Q: A phenylalanine sits in a loop near the start of our target, the molybdopterin synthase sulfur carrier subunit from Bacillales. The binder facing it is a nanobody, numbered sequentially rather than by an antibody scheme.

Target: MIKVLFFAGMQEAAGTSEMTWDRETVTVEEVRKHVQEVYPQLVQAGVVPVAVNEEFAGEEDPVQAGDTVAFIPPVSGG

Starting nanobody: QVQLQESGGGLVQAGGSLRLSCAASGSISSALLLGWYRQAPGKQRELVAAIIFGKLTYYANSVKGRFTISRDNAANTVYLQMNSLKPEDTAVYYCNVSRRDSSGELRDYWGQGTQVTVSS

How does the nanobody meet that phenylalanine?

A: Binder residues L32, L33, S98 and L106 gather around it, at target position F7. All structures and outcomes here are computed, not measured by experiment. Each round mutates the current lead, initially the starting nanobody.

Q: Round one makes L56->R and R100->K. In CDR2, L56 rests on target E55 and F56. In CDR3, R100 forms a salt bridge with target E18, close to the like-charged K3. What is this pair likely to do to binding?

A: Likely diminish it greatly. No reliable pose emerges. Arginine may be a poor partner for the target's aromatic ring, or lysine may bridge to E18 less well, but the two effects cannot be separated.

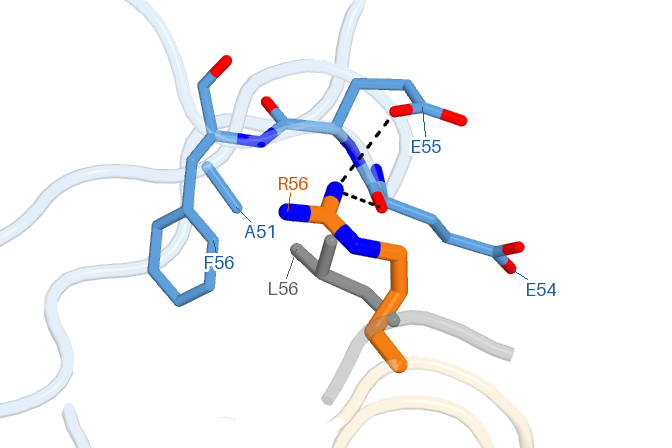
L56->R near target E55 and F56, with the old side chain gray, the new one orange and target residues blue. Each close-up shows one of several predicted models, with close polar atoms joined by dashes; the description keeps to bonds found in a majority of the models.

Q: Next come F53->Y and L106->A. In CDR2, F53 lies against target L5, N53, E54, T68 and A70, while L106 in CDR3 touches target F7 and S17. Can this variant out-bind the current lead?

A: No, it is predicted to fall far short, with no dependable placement. Tyrosine may bury a hydroxyl that lacks a partner, and alanine removes most of a hydrophobic side chain. Either could be responsible.

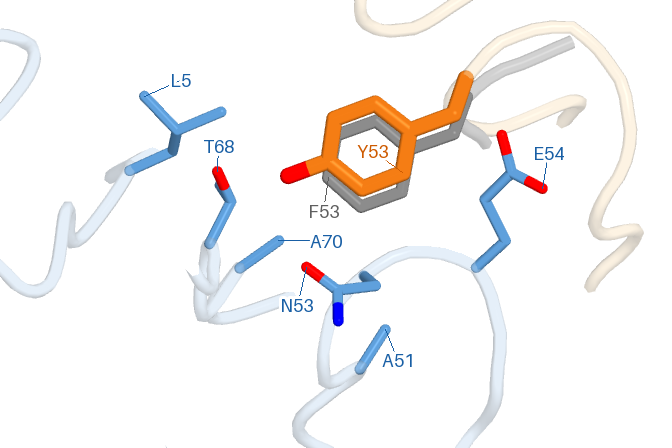
F53->Y among target L5, A51, N53, E54, T68 and A70.

Q: Y58 in CDR2 leans on target F56. Would the Y58->R variant bind better or worse than the current lead?

A: Better, by prediction, and it becomes the lead. R58 lies against target V75 and the pose shifts. Binder L33 and L47 gain contact with target P73, and L47 also with V75, while the backbone hydrogen bonds from binder R45 and L47 to target S76 and P74 disappear. The gain may come from this reseating along the target's proline-rich tail.

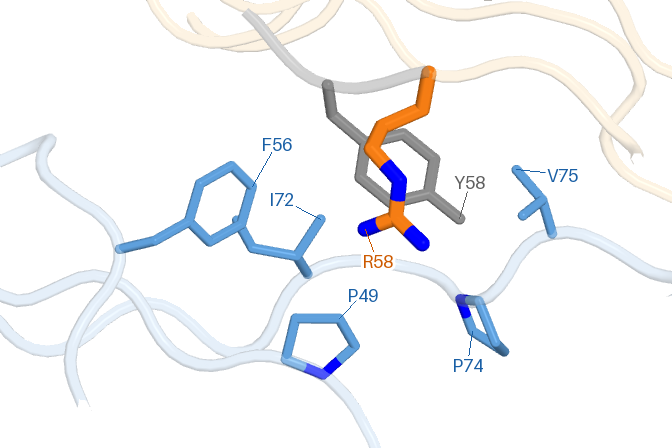
Y58->R with target P49, F56, I72, P74 and V75.

Q: Now L56->F and D108->L. Binder L56 touches target F56, and D108 in CDR3 hydrogen-bonds to the backbone of target A8. My colleague thinks this variant binds more poorly than the current lead. Is that true?

A: No, predicted binding is comparable, and the lead stays. The new phenylalanine still meets target F56, and L108 trades the hydrogen bond for packing against target A8 and Q11. That bond seems replaceable, although opposing effects could be cancelling.

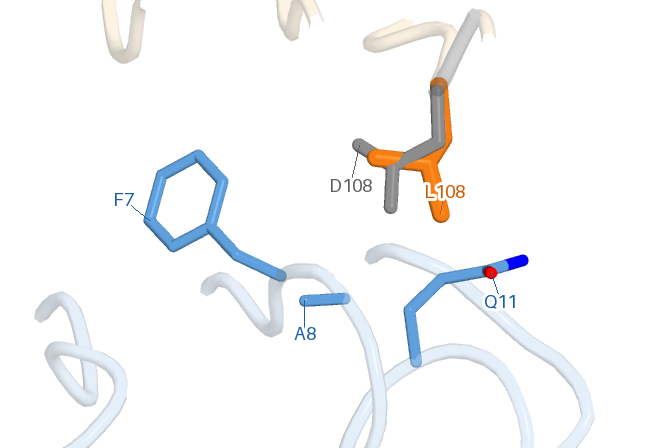
D108->L beside target F7, A8 and Q11.

Q: Take L32->K, F53->N and D108->N. L32 in CDR1 contacts target F7, F53 now covers target A51, E54, A70 and I72, and D108 bonds to the A8 backbone. Characterise the outcome.

A: Severely impaired binding is predicted, and the pose is uncertain. Putting polar side chains on two largely hydrophobic patches is a plausible cause, though no single mutation can be blamed.

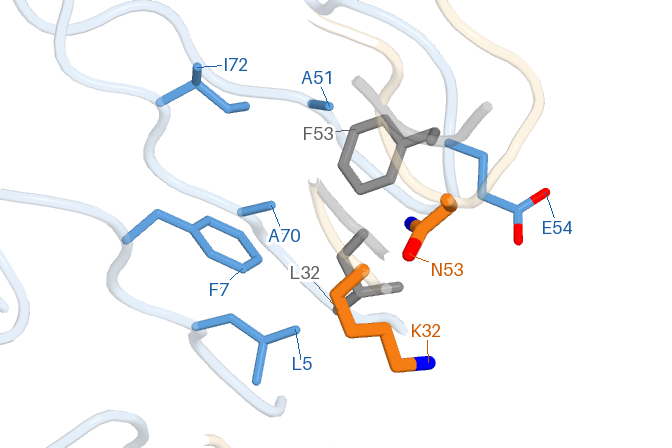
F53->N and L32->K with target L5, F7, A51, E54, A70 and I72.

Q: L32 sits on target F7, and R58 on target V75. True or false: L32->W with R58->I strengthens binding.

A: False; modelled binding gets much weaker, with no trustworthy pose. Tryptophan may be too bulky beside F7, or the shorter, branched isoleucine may fail to support the arrangement that came with arginine.

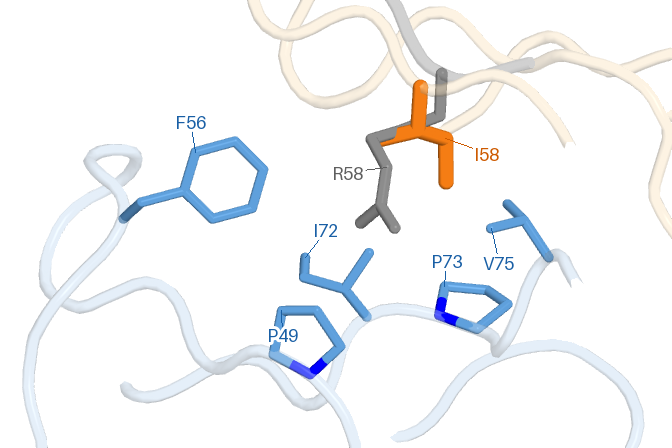
R58->I near target P49, F56, I72, P73 and V75.

Q: G104 in CDR3 only grazes target E18. What is G104->D likely to do to binding?

A: Likely nothing, so the lead is kept. D104 stays at the fringe of E18, probably too exposed to solvent for the like charges to matter.

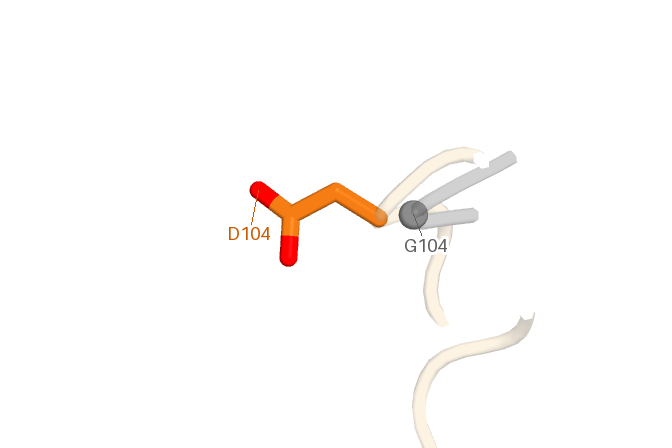
G104->D, with no target residue close enough to draw.

Q: This round combines R58->T, R100->H and L106->N. R58 touches target V75, and R100 pairs with E18. L106 lies on target L5, F7 and S17, with a backbone hydrogen bond to S17. Can the variant out-bind the current lead?

A: No, it falls well short in the prediction. T58 still reaches V75, but H100 has no lasting target contact, and N106 keeps only its contacts with S17. Binder F53 also slips off target A51 and I72. Losing the salt bridge and hydrophobic packing together probably explains the drop.

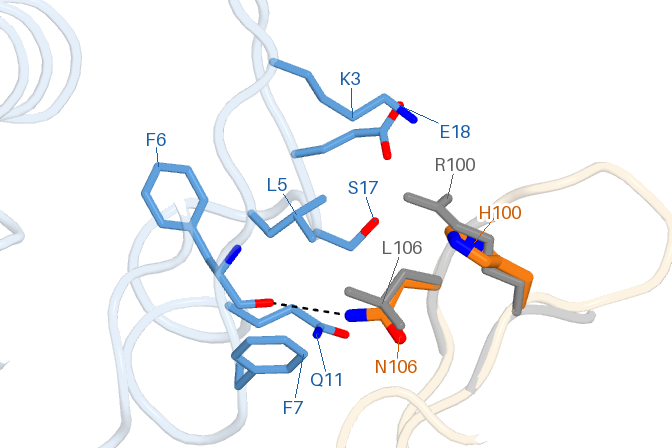
L106->N and R100->H with target K3, L5, F7, S17 and E18.

Q: Consider L32->Y and G104->R, where L32 contacts target F7 and G104 skims E18. Would this bind better or worse than the current lead?

A: Neither; it is predicted to be about the same and is not kept. Y32 touches target L5 as well as F7, so a tyrosine ring apparently fits. R104 remains marginal to E18, and the tolerance of either charge there suggests a position with little role in binding.

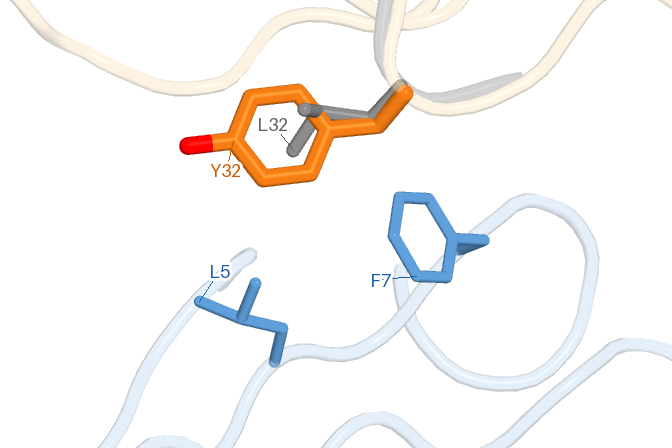
L32->Y against target L5 and F7.

Q: Next are K55->Y and D108->M. K55 in CDR2 now hardly reaches target E54, and D108 has its bond to the A8 backbone. My colleague expects poorer binding than the current lead's. Do you agree?

A: No, it is predicted to bind far more strongly, and it takes the lead. Y55 hydrogen-bonds to the backbone of target E54, and M108 stretches across target A8, Q11 and E12. Binder R58 adds contact with target I72 and a hydrogen bond to the P73 backbone, though L106 leaves F7. Flexible methionine may suit the start of the target's helix while tyrosine secures another edge, but the credit belongs to the pair.

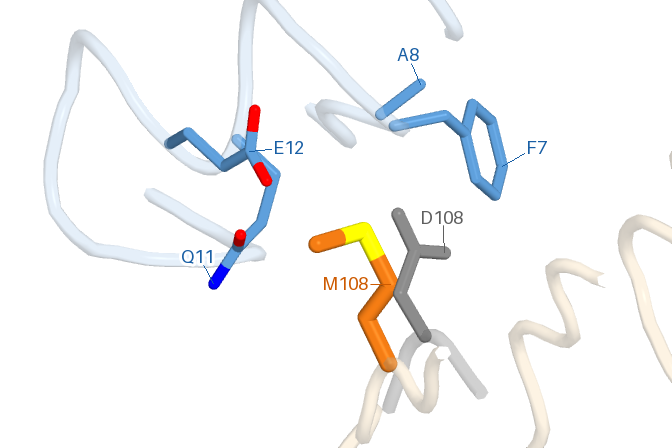
D108->M with target F7, A8, Q11 and E12.

Q: Now R100->Y and E105->D, both in CDR3. R100 bridges to target E18, which E105 only brushes. Characterise the outcome.

A: Greatly impaired binding, by prediction, with no settled pose. Tyrosine cannot form the salt bridge, which looks more serious than shortening a peripheral acid, although this round cannot separate them.

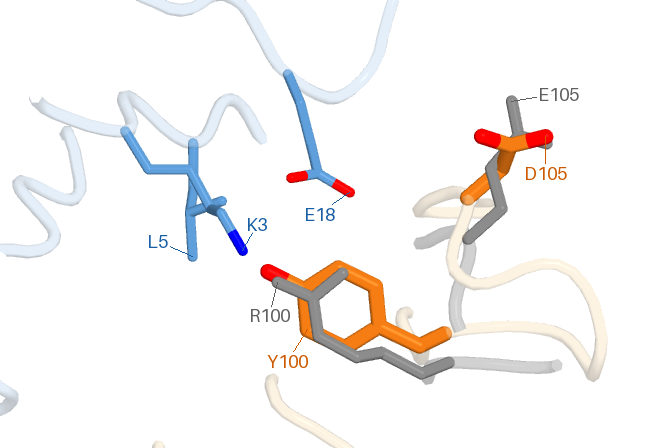
R100->Y and E105->D, laid onto the earlier design's pose, with target K3, L5 and E18.

Q: L33 in CDR1 touches target F7 and P73, and Y55 bonds to the E54 backbone. True or false: L33->F with Y55->W strengthens binding.

A: False; computed binding is essentially unchanged, and the lead stays. F33 keeps the same partners, while W55 loses the hydrogen bond and scarcely meets E54. Either that bond is dispensable or the larger residue at 33 compensates.

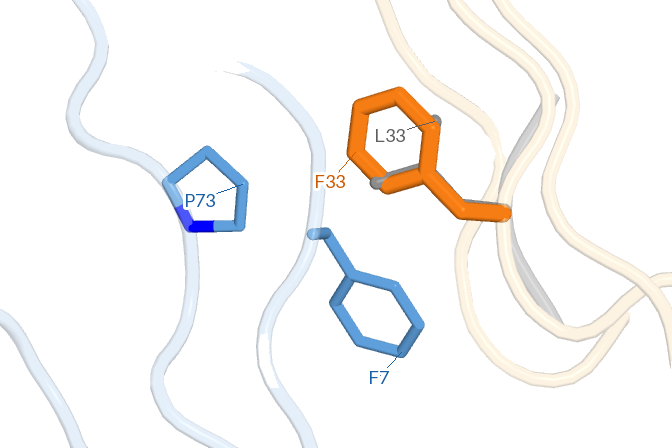
L33->F with target F7 and P73.

Q: L34 in CDR1 has no consistent contact with the target. What is L34->V likely to do?

A: Likely nothing, and it is not carried forward. V34 also stays clear of the target. Binder R58 picks up contact with target F56, without any evident benefit.

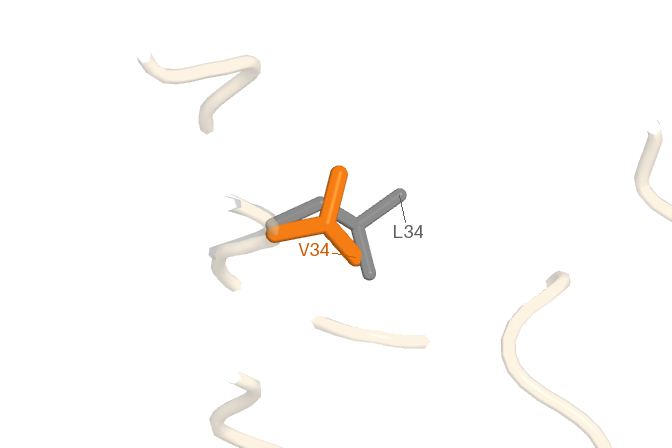
L34->V, with no target residue near enough to draw.

Q: Take R100->Y alone, replacing the arginine that pairs with target E18 near K3. Can it out-bind the current lead?

A: No, the prediction puts it far behind, without a credible pose. This mutation is therefore damaging by itself. The salt bridge probably outweighs any repulsion from K3. The earlier lysine variant kept the charge and also fared badly, so arginine's reach may matter too, though that variant carried another mutation.

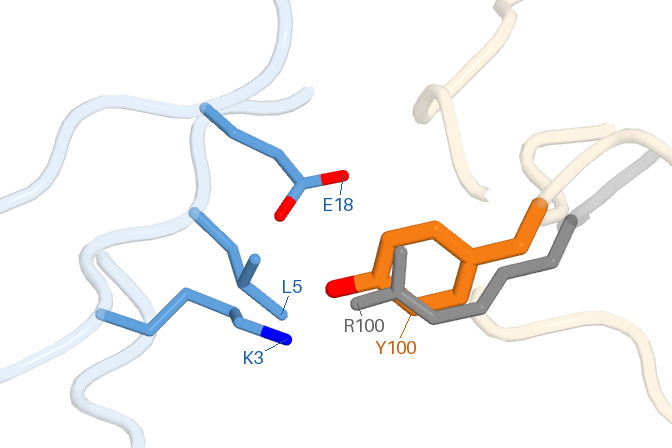
R100->Y, laid onto the earlier design's pose, with target K3, L5 and E18.

Q: F53 covers target A51, E54, A70 and I72. Would F53->R bind better or worse than the current lead?

A: Much worse, as modelled, and it cannot be placed reliably. Although target E54 offers an opposite charge, the rest of the patch is nonpolar. It seems to favor a plain hydrophobic ring, which also fits the poor results of the variants carrying tyrosine or asparagine there.

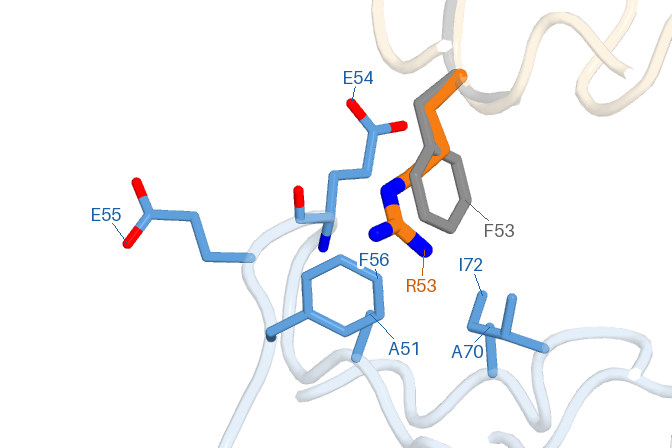
F53->R, laid onto the earlier design's pose, with target A51, E54, A70 and I72.

Q: Then I52->V and L106->F. I52 in CDR2 contacts target I72. L106 touches target L5, S17 and E18 and keeps its backbone bond to S17. Is my colleague right that this binds more poorly than the current lead?

A: Yes, it is predicted to bind far more poorly, and no clear pose results. Valine could leave a gap at I72, or phenylalanine could crowd the area beside the E18 salt bridge. Keeping side chains hydrophobic is apparently not enough.

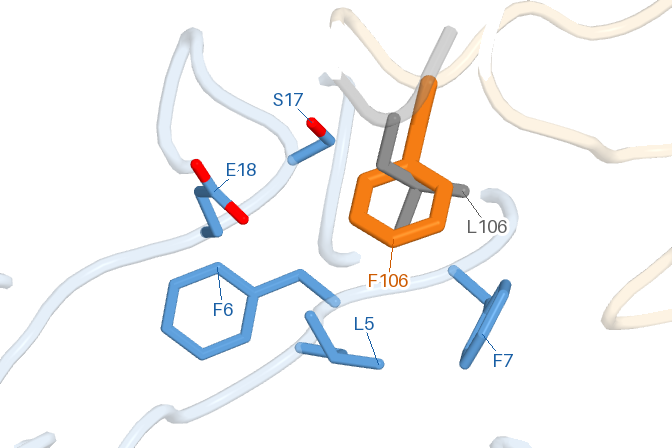
L106->F near target L5, F6, F7, S17 and E18.

Q: In CDR2 we have I52->Y, Y55->E and Y59->R. I52 rests on target I72, Y55 bonds to the E54 backbone, and Y59 just brushes V75. Characterise the outcome.

A: Strongly impaired binding is predicted. Y52 touches target F7 and I72 and hydrogen-bonds to the P73 backbone, but E55 and R59 hold no steady contacts. The pose shifts, taking binder L33 and L47 off P73 and F53 off A51. The larger ring may dislodge the nanobody, and E55 may be repelled by target E54.

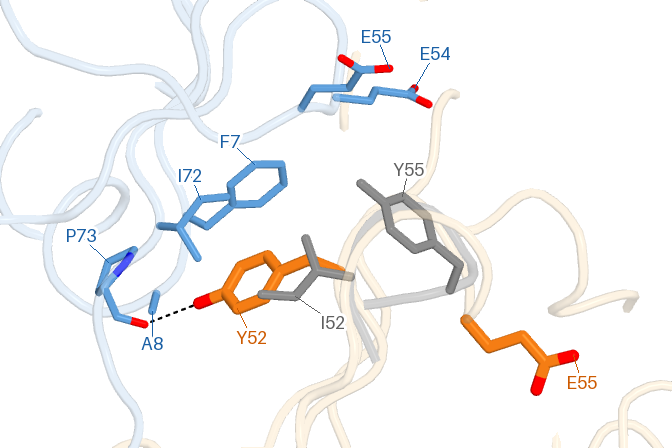
I52->Y and Y55->E with target F7, A8, E54, E55, I72 and P73.

Q: L32 contacts target F7, Y55 bonds to the E54 backbone, and M108 spans A8, Q11 and E12. True or false: L32->W, Y55->N and M108->I together strengthen binding.

A: False; predicted binding gets much weaker, and the pose is unresolved. Both variants with W32 have fared badly, which casts suspicion on its bulk. However, asparagine and isoleucine also have less reach than the residues they replace.

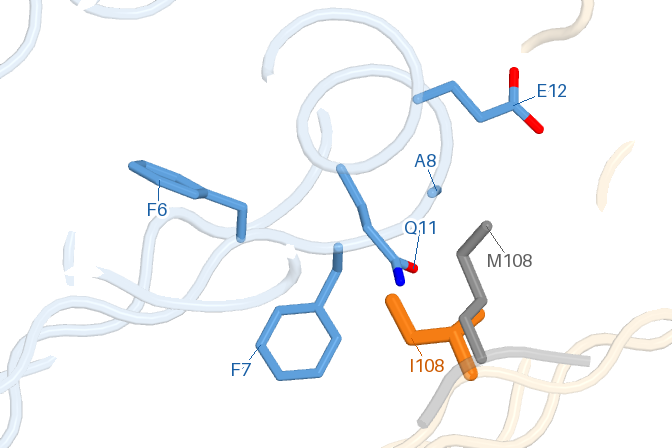
M108->I beside target F6, F7, A8, Q11 and E12.

Q: Now T57->I and Y59->Q in CDR2, with R107->Y in CDR3. T57 and R107 have no regular target contact, and Y59 grazes target V75. What are these likely to do to binding?

A: Likely enhance it, and this variant becomes the lead. I57 stays off the target, Q59 and Y107 only skim target V75 and S17 respectively, and binder R58 loses its hydrogen bond to P73. The contacts do not explain the gain.

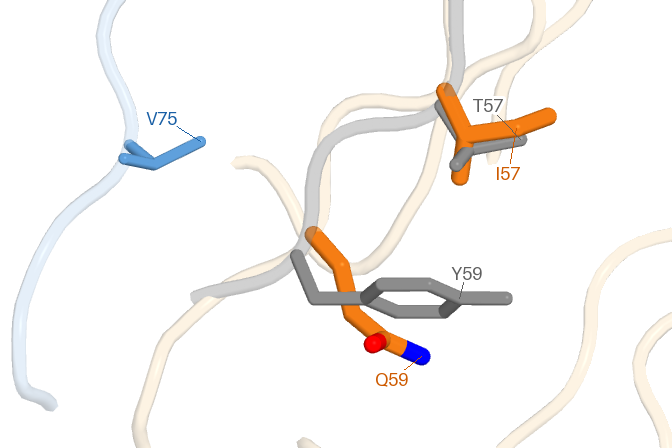
Y59->Q and T57->I with target V75.

Q: Which design is best overall?

A: That one, which is predicted to bind far better than the start, with a confidently modelled interface. It carries K55->Y, T57->I, Y58->R, Y59->Q, R107->Y and D108->M.

Final nanobody: QVQLQESGGGLVQAGGSLRLSCAASGSISSALLLGWYRQAPGKQRELVAAIIFGYLIRQANSVKGRFTISRDNAANTVYLQMNSLKPEDTAVYYCNVSRRDSSGELYMYWGQGTQVTVSS

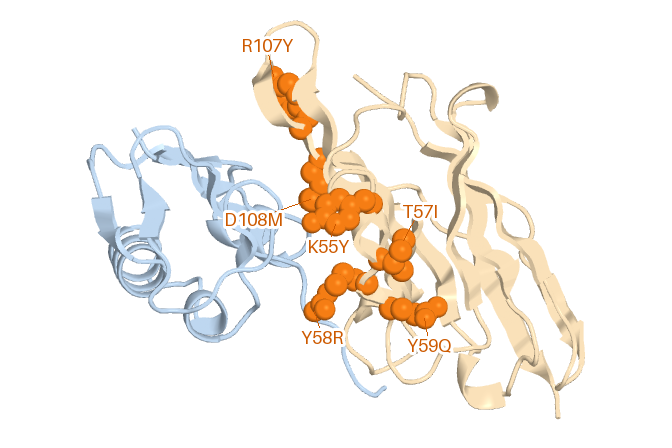
The whole final complex, with the target pale blue, the binder pale orange and side chains that differ from the start as orange spheres.

Q: What does this target want from a binder?

A: The predictions favor a well-fitted hydrophobic centre. Binder L32 and L33 cover target F7, I52 meets I72, F53 lies over A51 and A70, and L56 meets F56. Tyrosine at 32 and phenylalanine at 33 or 56 appear tolerated.

Around that centre, they favor R100 for the salt bridge to target E18, L106 beside S17, and R58 along F56, I72 and V75. They also favor M108 across target A8, Q11 and E12 together with Y55 at the E54 backbone. The framework contributes too, with R45 and W110 engaging target E12, L47 on P73, and E46 and N61 bonding to S76.

The clearest things to avoid are arginine at 53 and tyrosine at 100, each predicted to be harmful alone. Tryptophan or lysine at 32, other polar residues at 53, and replacements for I52, R58 or L106 are suspect, but only on evidence from combined mutations.